Side-chain swaps in a nanobody against a TrmH RNA methyltransferase

The target is a TrmH family RNA methyltransferase from Sutterellaceae, or possibly one domain of it.

Target sequence: MSRTIIESDANPRMKRWRKLAKEARAVKREGATLIEGIHLAESALENPKIAVDAVLLSEKTATDEALDLAEALMREKNARVYVLADRLYDELAPVEHGVGIMCEMPVPKTDALDFGSADVLYLDGIQDAGNAGTLIRTAVAAGFRTIAASPGTAQLWAPKVLRAGMGAHFGARIFEGVTPEAFRGAFKGQILAADARGGENLFTAPMATDGPVAWIMGAEGPGVSDAALAVADARRLIPIEAACESLNVGAAAAVCLFETRRRRMI

Starting nanobody, numbered sequentially along the chain: QWQLVESGGGLVQAGGSLRLSCTASGFKSDDIIWGWYRQTAGNEREWVAFISPEDYTIYADSVKGRFTISRDNAKNTVYLQMNSLKPEDTAVYYCAALNLDRLEMSWGQGTPVTVSS

A model of the two together, with the target as the first chain:
Amino acid sequence: MSRTIIESDANPRMKRWRKLAKEARAVKREGATLIEGIHLAESALENPKIAVDAVLLSEKTATDEALDLAEALMREKNARVYVLADRLYDELAPVEHGVGIMCEMPVPKTDALDFGSADVLYLDGIQDAGNAGTLIRTAVAAGFRTIAASPGTAQLWAPKVLRAGMGAHFGARIFEGVTPEAFRGAFKGQILAADARGGENLFTAPMATDGPVAWIMGAEGPGVSDAALAVADARRLIPIEAACESLNVGAAAAVCLFETRRRRMI
Amino acid sequence: QWQLVESGGGLVQAGGSLRLSCTASGFKSDDIIWGWYRQTAGNEREWVAFISPEDYTIYADSVKGRFTISRDNAKNTVYLQMNSLKPEDTAVYYCAALNLDRLEMSWGQGTPVTVSS
């Protein structure tokens, strides 16, 4: 296996990777990101639409499985393999005792804003990386493989969001920077907003069965924005006890998306 | 190749209890969103309960206070404890799972529950 060894903090590749690991703005600016661990690396390897430009190995802690994956990525994706001194690798890694593999990948390009006939999950101002990743994960599992995100939503290809997404990004089409108005203009189906303070009971209110459905999910604090509510066809609430705090946004999304899936079953 | 298998259904008198189980086979994961649904003859399948990977639980109004959803990740299993059963709880009960590690959704084949008056 042909490899390049990185031992210096001053290496230009280290400086770039450091920014990608730590700064969502760098991900957007560079059009590139980092993924960590066996699961994400395997998911990227198995997807012909996902490019991998580099594999980063921890010199002394990379496992045999990580080394096998690096070799596969070099062969199948033409990725360059770099071996980092453990202290440099640990600077980039989101976890302390990982398996010693990360990959640099370009952020997939999306074409014109065109959802076709797909169901869509619209993320309205979701800034928490864990919540964003969980929402993508939940959506893809429920068959909502198209994700749109408001300008105020976290950088969905940031390493923290990718980690929380656990590979779901690779099974999705992701559109970022989509205002509520642009979303309404492009989406040709029923738009439902999940809003605990208003709307009809999710489980009894009608839902479109002959066209695509979109769900708007808002941040846990402010909820769905006024701009997003203005473009929704209807609001839905999940009937919970009045003494409960607000639902976690991931739980709310799962319930909405499961109910949508159920209504389309025989 | 994972599958969901429900068990624990049967005949019970009103006021009685049953515990349903649903086990996923073919893999193990902590990242499953579990749901229970039920269906009576001639009607659409209705939602009963839900549990998230973070153990957040939500129940249909018709079962709140009587049913409890729980899970055991070591056994890859979700449970539905059904207490104070009523004849209107008579249905075929289905578990559903969204497996977030494999990005797959699956349904069980159902387990019948009959509550006699």

Every structure and every change in binding described here comes from computation, not from measurement.

Round 1. Y56E and L98N alter the nanobody's Tyr56 in CDR2, which grazes target Ile240, Leu247 and Ala251, and its Leu98 in CDR3, which rests on target Ala142 and Phe258. The result is a large predicted loss, so the starting design remains the parent sequence. No reliable complex emerges. A polar asparagine probably suits that greasy patch poorly, though either swap could be responsible.

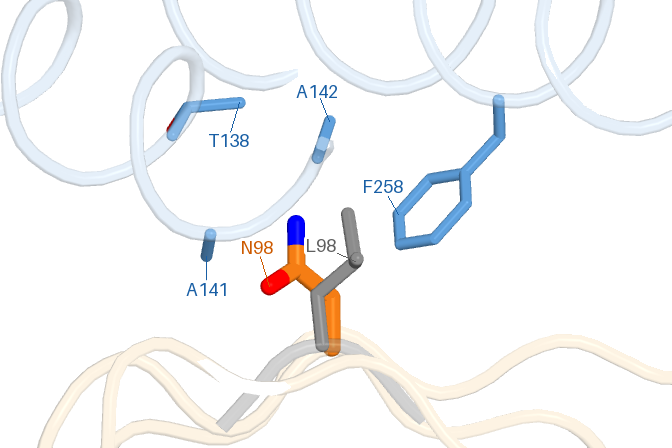
L98N beside target Ala141, Ala142 and Phe258, with the old side chain gray, the new one orange and target residues blue. These views use one predicted model apiece and draw its polar contacts as dashes; the text follows the consensus of the predictions, so the two can differ.

Round 2. Y56Q alone replaces the same loosely engaged tyrosine. It outperforms the parent sequence in silico and is carried forward. Gln56 lies against target Leu247 and hydrogen-bonds to Asn248 and the Ser246 backbone in the same target loop. A flexible, neutral amide seems to reach polar groups that the ring leaves unused.

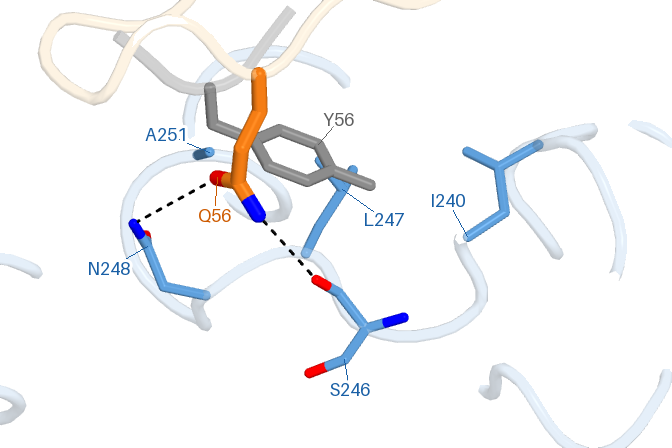
Y56Q with target Ser246, Leu247 and Asn248.

Round 3. F50M changes a CDR2 ring touching target Val255, while L100I changes a CDR3 residue that leans on target Arg137 and hydrogen-bonds to it through the backbone. The pair is predicted to destabilize the complex severely and is dropped. The nanobody's placement becomes uncertain, so the contacts cannot say whether losing the ring or branching closer to the backbone matters more.

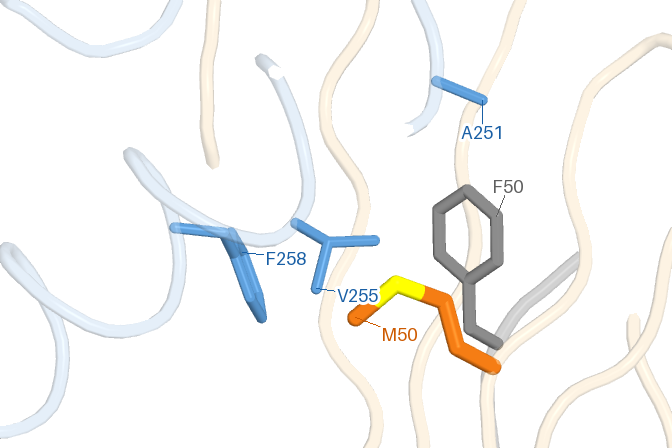
F50M near target Ala251, Val255 and Phe258.

Round 4. L98Y and L103F put aromatic rings into CDR3. Leu98 sits against target Ala141, Ala142 and Phe258, and Leu103 against target Arg137, Val140 and Ala168. This variant underperforms badly in silico, leaving the parent sequence unchanged. It finds no convincing bound arrangement, perhaps because one or both rings crowd the target's helices.

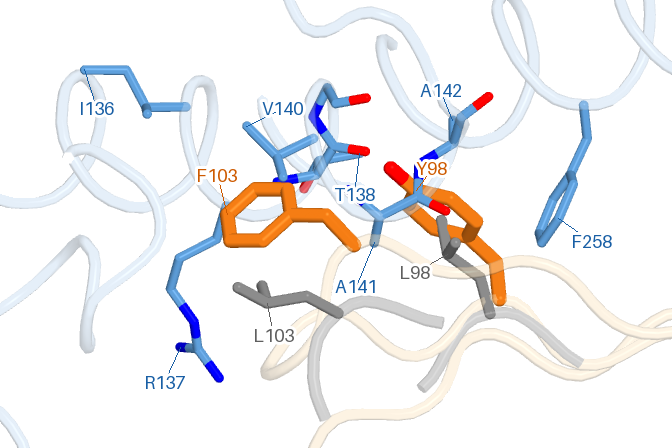
L98Y and L103F laid onto the parent sequence's pose, near target Arg137, Val140, Ala142 and Phe258.

Round 5. R102L and M105F also fall in CDR3, where Arg102 has no lasting partner and Met105 touches target Phe258 and Arg261. A large predicted gain follows, and both swaps are kept. Leu102 likewise makes no steady contact, while Phe105 retains methionine's partners and adds a backbone-to-backbone hydrogen bond with target Ala141. The rigid ring may seat the loop better, but its share cannot be separated from that of R102L.

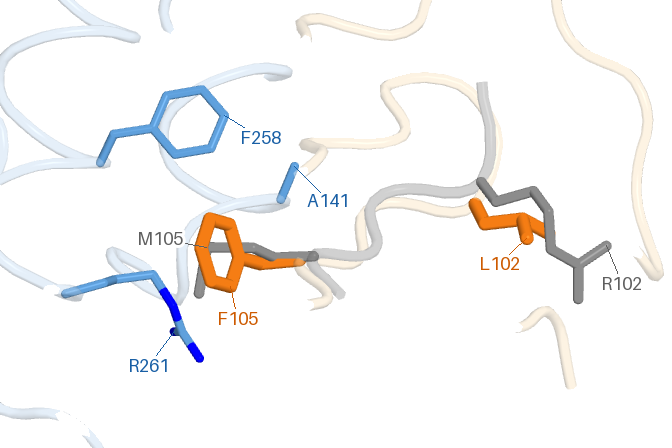
M105F and R102L, with target Ala141, Phe258 and Arg261.

Round 6. I58F enlarges a CDR2 side chain nestled among target Ile240, Leu247 and Val255. The predicted loss is large, and Ile58 stays. Phenylalanine reaches the same residues, but nanobody Glu54 loses its hydrogen bond to target Asn248. The contacts explain little here; the ring may simply be too bulky.

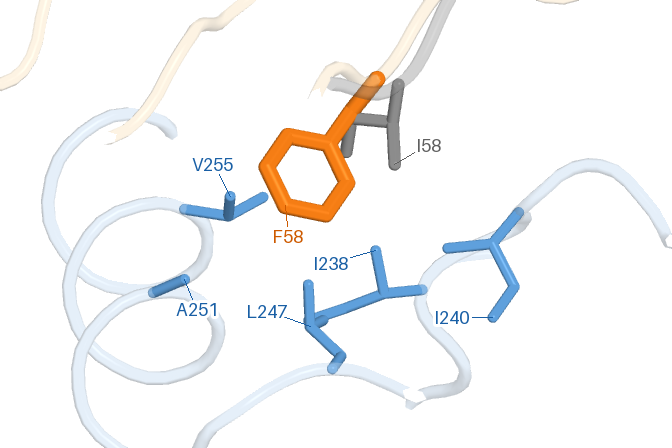
I58F among target Ile240, Leu247 and Val255.

Round 7. L98P and F105L revisit CDR3, where Leu98 now meets target Ala141, Ala142, Ala254 and Phe258, and Phe105 meets target Ala141, Phe258 and Arg261. Together they underperform by a wide margin in silico, and neither is retained. Leu105 preserves the ring's contacts, but Pro98 reaches only target Phe258. Packing shifts elsewhere, and nanobody Gln56 loses its bond to target Asn248. Proline plausibly underfills the site or bends the loop, although F105L may contribute.

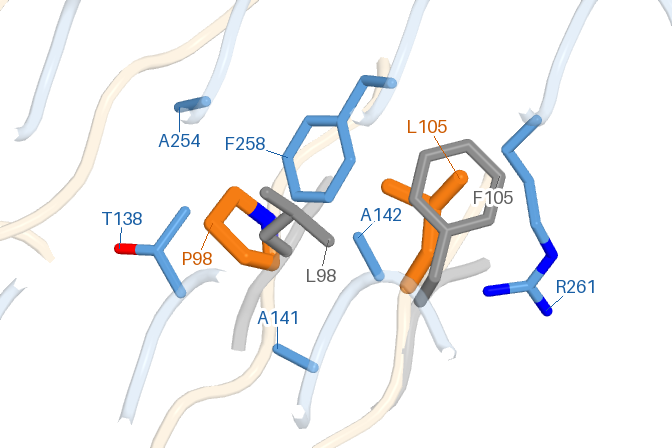
L98P and F105L facing target Ala141, Ala142, Phe258 and Arg261.

Round 8. L98Y comes alone, replacing the leucine lodged between those target alanines and Phe258. It is predicted to destabilize the complex greatly, so Leu98 remains. No dependable binding geometry results. Tyrosine here is enough to cause the loss, probably because a large ring with a hydroxyl cannot fit a tight, nonpolar hollow.

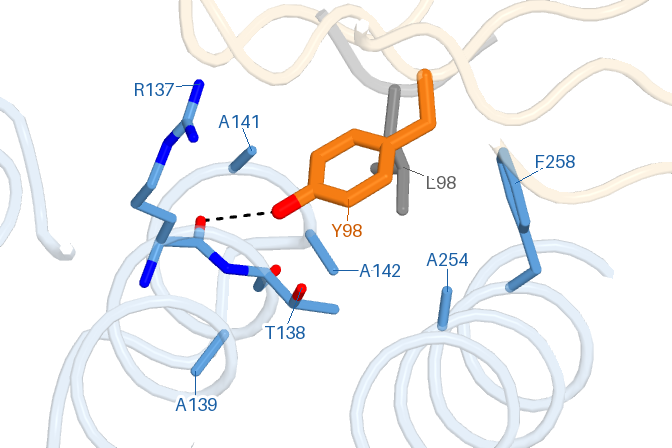
L98Y beside target Ala141, Ala142, Ala254 and Phe258.

Round 9. D31N neutralizes the CDR1 aspartate that forms a salt bridge with target Arg137. It brings a large predicted loss and is set aside. Asn31 has no steady partner, and nanobody Ile33, Arg45 and Ile58 lose their packing against target Phe258, Arg262 and Val255, respectively. In this parent sequence the swap seems to unsettle the wider interface, so the missing charge may not be the whole explanation.

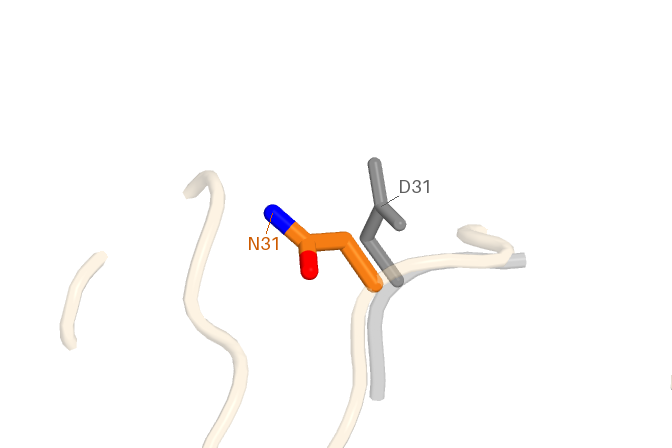
D31N with the old nanobody laid onto the new pose, and no target residue near enough to draw.

Round 10. A96M and E104I change CDR3 residues that touch target Phe258 and brush target Ala141, respectively. The variant underperforms in silico and is not kept. Both new side chains have the same partners as before, while nanobody Ile33 slips off target Phe258 and nanobody Arg45 stops packing against target Arg262. The longer methionine might nudge the surfaces apart, but it is not tested alone.

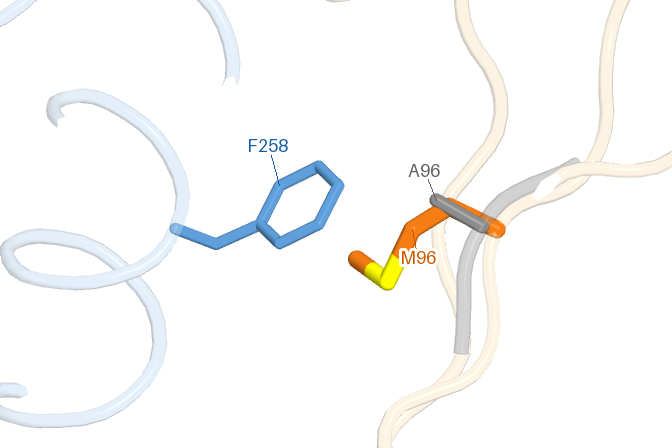
A96M next to target Phe258.

Round 11. S52R replaces a CDR2 serine that just reaches target Ala251, and L103I reshapes the leucine against target Arg137, Val140 and Ala168. The predicted loss is large, so the parent sequence stands. The bound arrangement is too uncertain to read. A long, charged arginine may lack room, or isoleucine's branching may fit poorly.

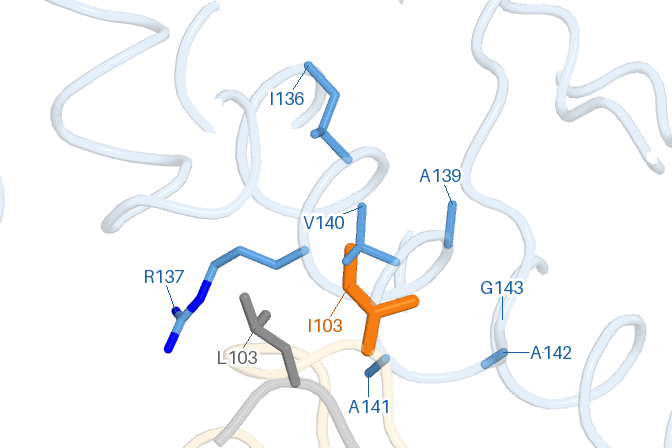
L103I laid onto the parent sequence's pose, near target Arg137, Val140 and Ala141.

Round 12. F50M returns with L100Q. Phe50 now covers target Ala254, Val255 and Phe258, while Leu100 lies on target Arg137 and Thr138. The combination underperforms heavily in silico and is discarded. Met50 no longer reaches target Ala254, and Gln100 trades the backbone hydrogen bond to target Arg137 for bonds to target Thr138. Nanobody Glu54 and Leu103 also lose contacts. The new polar bonds apparently do not repay what the pair gives up.

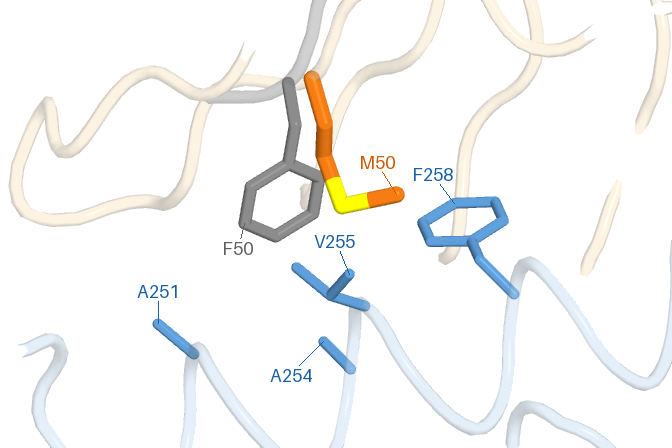
F50M against target Ala254, Val255 and Phe258.

Round 13. I58L moves a branch in the side chain touching target Ile240, Leu247 and Val255, and E104L removes a charge that skims target Ala141. The swaps are predicted to stabilize the complex, and both enter the parent sequence. Leu58 exchanges target Leu247 for Ile238, while Leu104 stays peripheral. Nanobody Glu54 loses its bond to target Asn248, as in round 6, so that bond looks dispensable; nanobody Ala96 also leaves target Phe258. A better shape at position 58 or the lost charge at 104 could explain the gain.

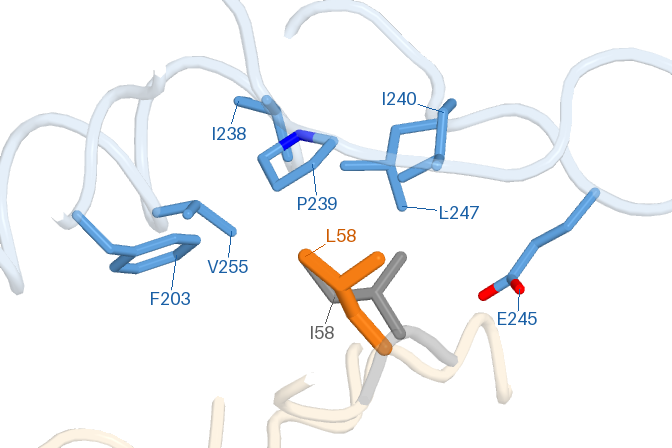
I58L among target Ile238, Ile240, Leu247 and Val255.

Round 14. F50R and L98F change residues flanking target Phe258. Phe50 also covers target Ala251, Ala254 and Val255, and Leu98 also meets target Ala141, Ala142 and Ala254. A large predicted loss rules the pair out. No trustworthy complex is obtained; burying a charge and overfilling a small hollow are both plausible causes.

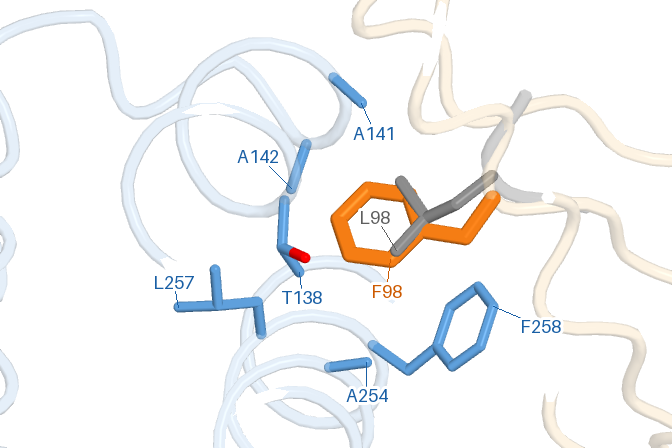
L98F laid onto the parent sequence's pose, beside target Ala141, Ala142, Ala254 and Phe258.

Round 15. D31N is paired with P53A. Asp31 forms its salt bridge with target Arg137, whereas Pro53 in CDR2 has no regular target contact. This variant outperforms the parent sequence in silico and replaces it. Asn31 only grazes target Arg137, Ala53 remains unengaged, and nanobody Leu103 gains contact with target Ala141. The contacts do not explain the contrast with round 9, though removing the proline or carrying the round 13 swaps may change how the loops settle.

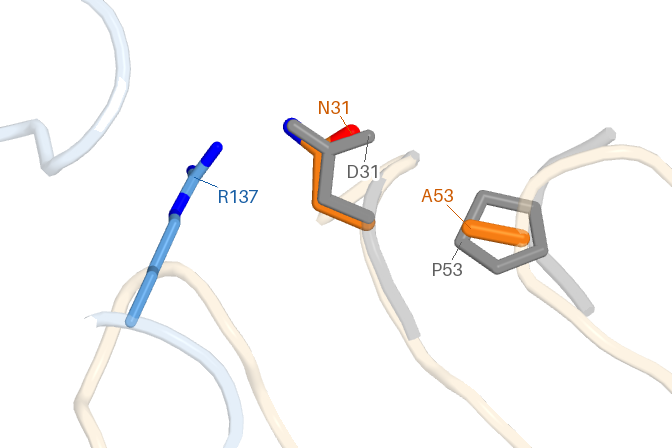
D31N and P53A, with target Arg137.

Round 16. N31D restores aspartate where asparagine brushes target Arg137, and L98V shortens the leucine on target Ala141, Ala142 and Phe258. The outcome is a predicted loss, and neither swap is adopted. The salt bridge returns and Val98 keeps leucine's partners, but nanobody Phe50 loses touch with target Phe258. Valine may fill the hollow less well, although the swaps' effects are not separated.

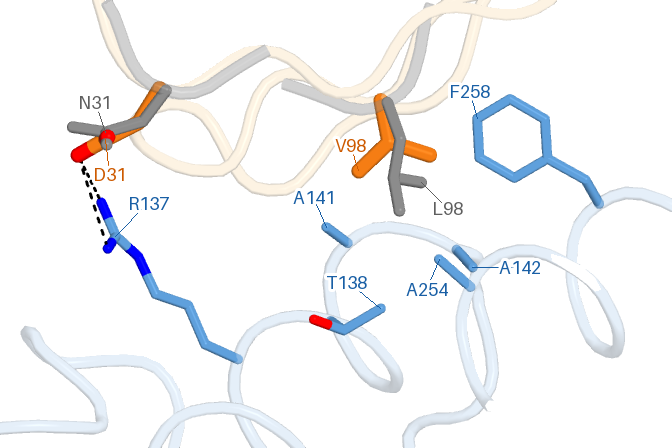
L98V and N31D, with target Arg137, Ala141, Ala142 and Phe258.

The best design overall is that of round 15, a large predicted gain over the start. It carries D31N, P53A, Y56Q, I58L, R102L, E104L and M105F.

Final sequence: QWQLVESGGGLVQAGGSLRLSCTASGFKSDNIIWGWYRQTAGNEREWVAFISAEDQTLYADSVKGRFTISRDNAKNTVYLQMNSLKPEDTAVYYCAALNLDLLLFSWGQGTPVTVSS

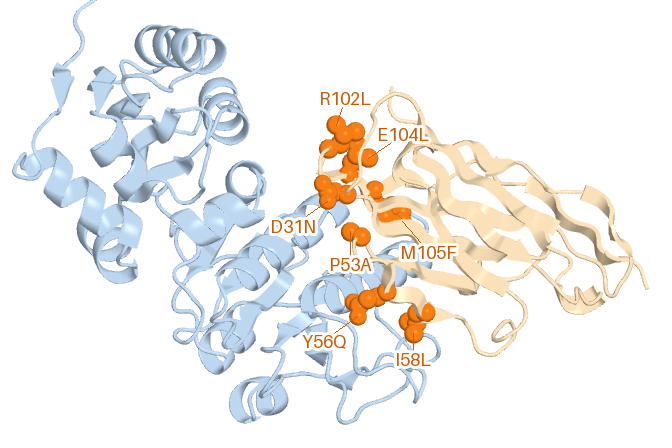
The whole final complex, with the target pale blue, the nanobody pale orange and side chains that differ from the start as orange spheres.

The predictions favor a closely fitted nonpolar surface around target Phe258, built from nanobody Ile33, Phe50, Ala96, Leu98 and Phe105. Leucine is preferred at 98, where every replacement underperforms in silico, though only tyrosine is tested alone. Paired swaps suggest keeping aromatic rings at 50 and 105, small side chains at 52 and 96, and leucines at 100 and 103 along the target helix bearing Arg137.

Beside this core, the predictions favor glutamine at nanobody position 56, bonding to the target loop from Ser246 to Asn248, and a medium aliphatic side chain at 58. In the final model, framework Tyr37, Arg45, Trp47 and Trp107 extend the interface, while nanobody Glu44, Lys64 and Asp101 form salt bridges with target Arg262, Glu241 and Arg137, respectively; none of these is varied. A salt bridge from nanobody position 31 is not always needed. The clearest things to avoid are bulky rings at 58 and 98, followed, less certainly, by polar or charged side chains in the nonpolar core.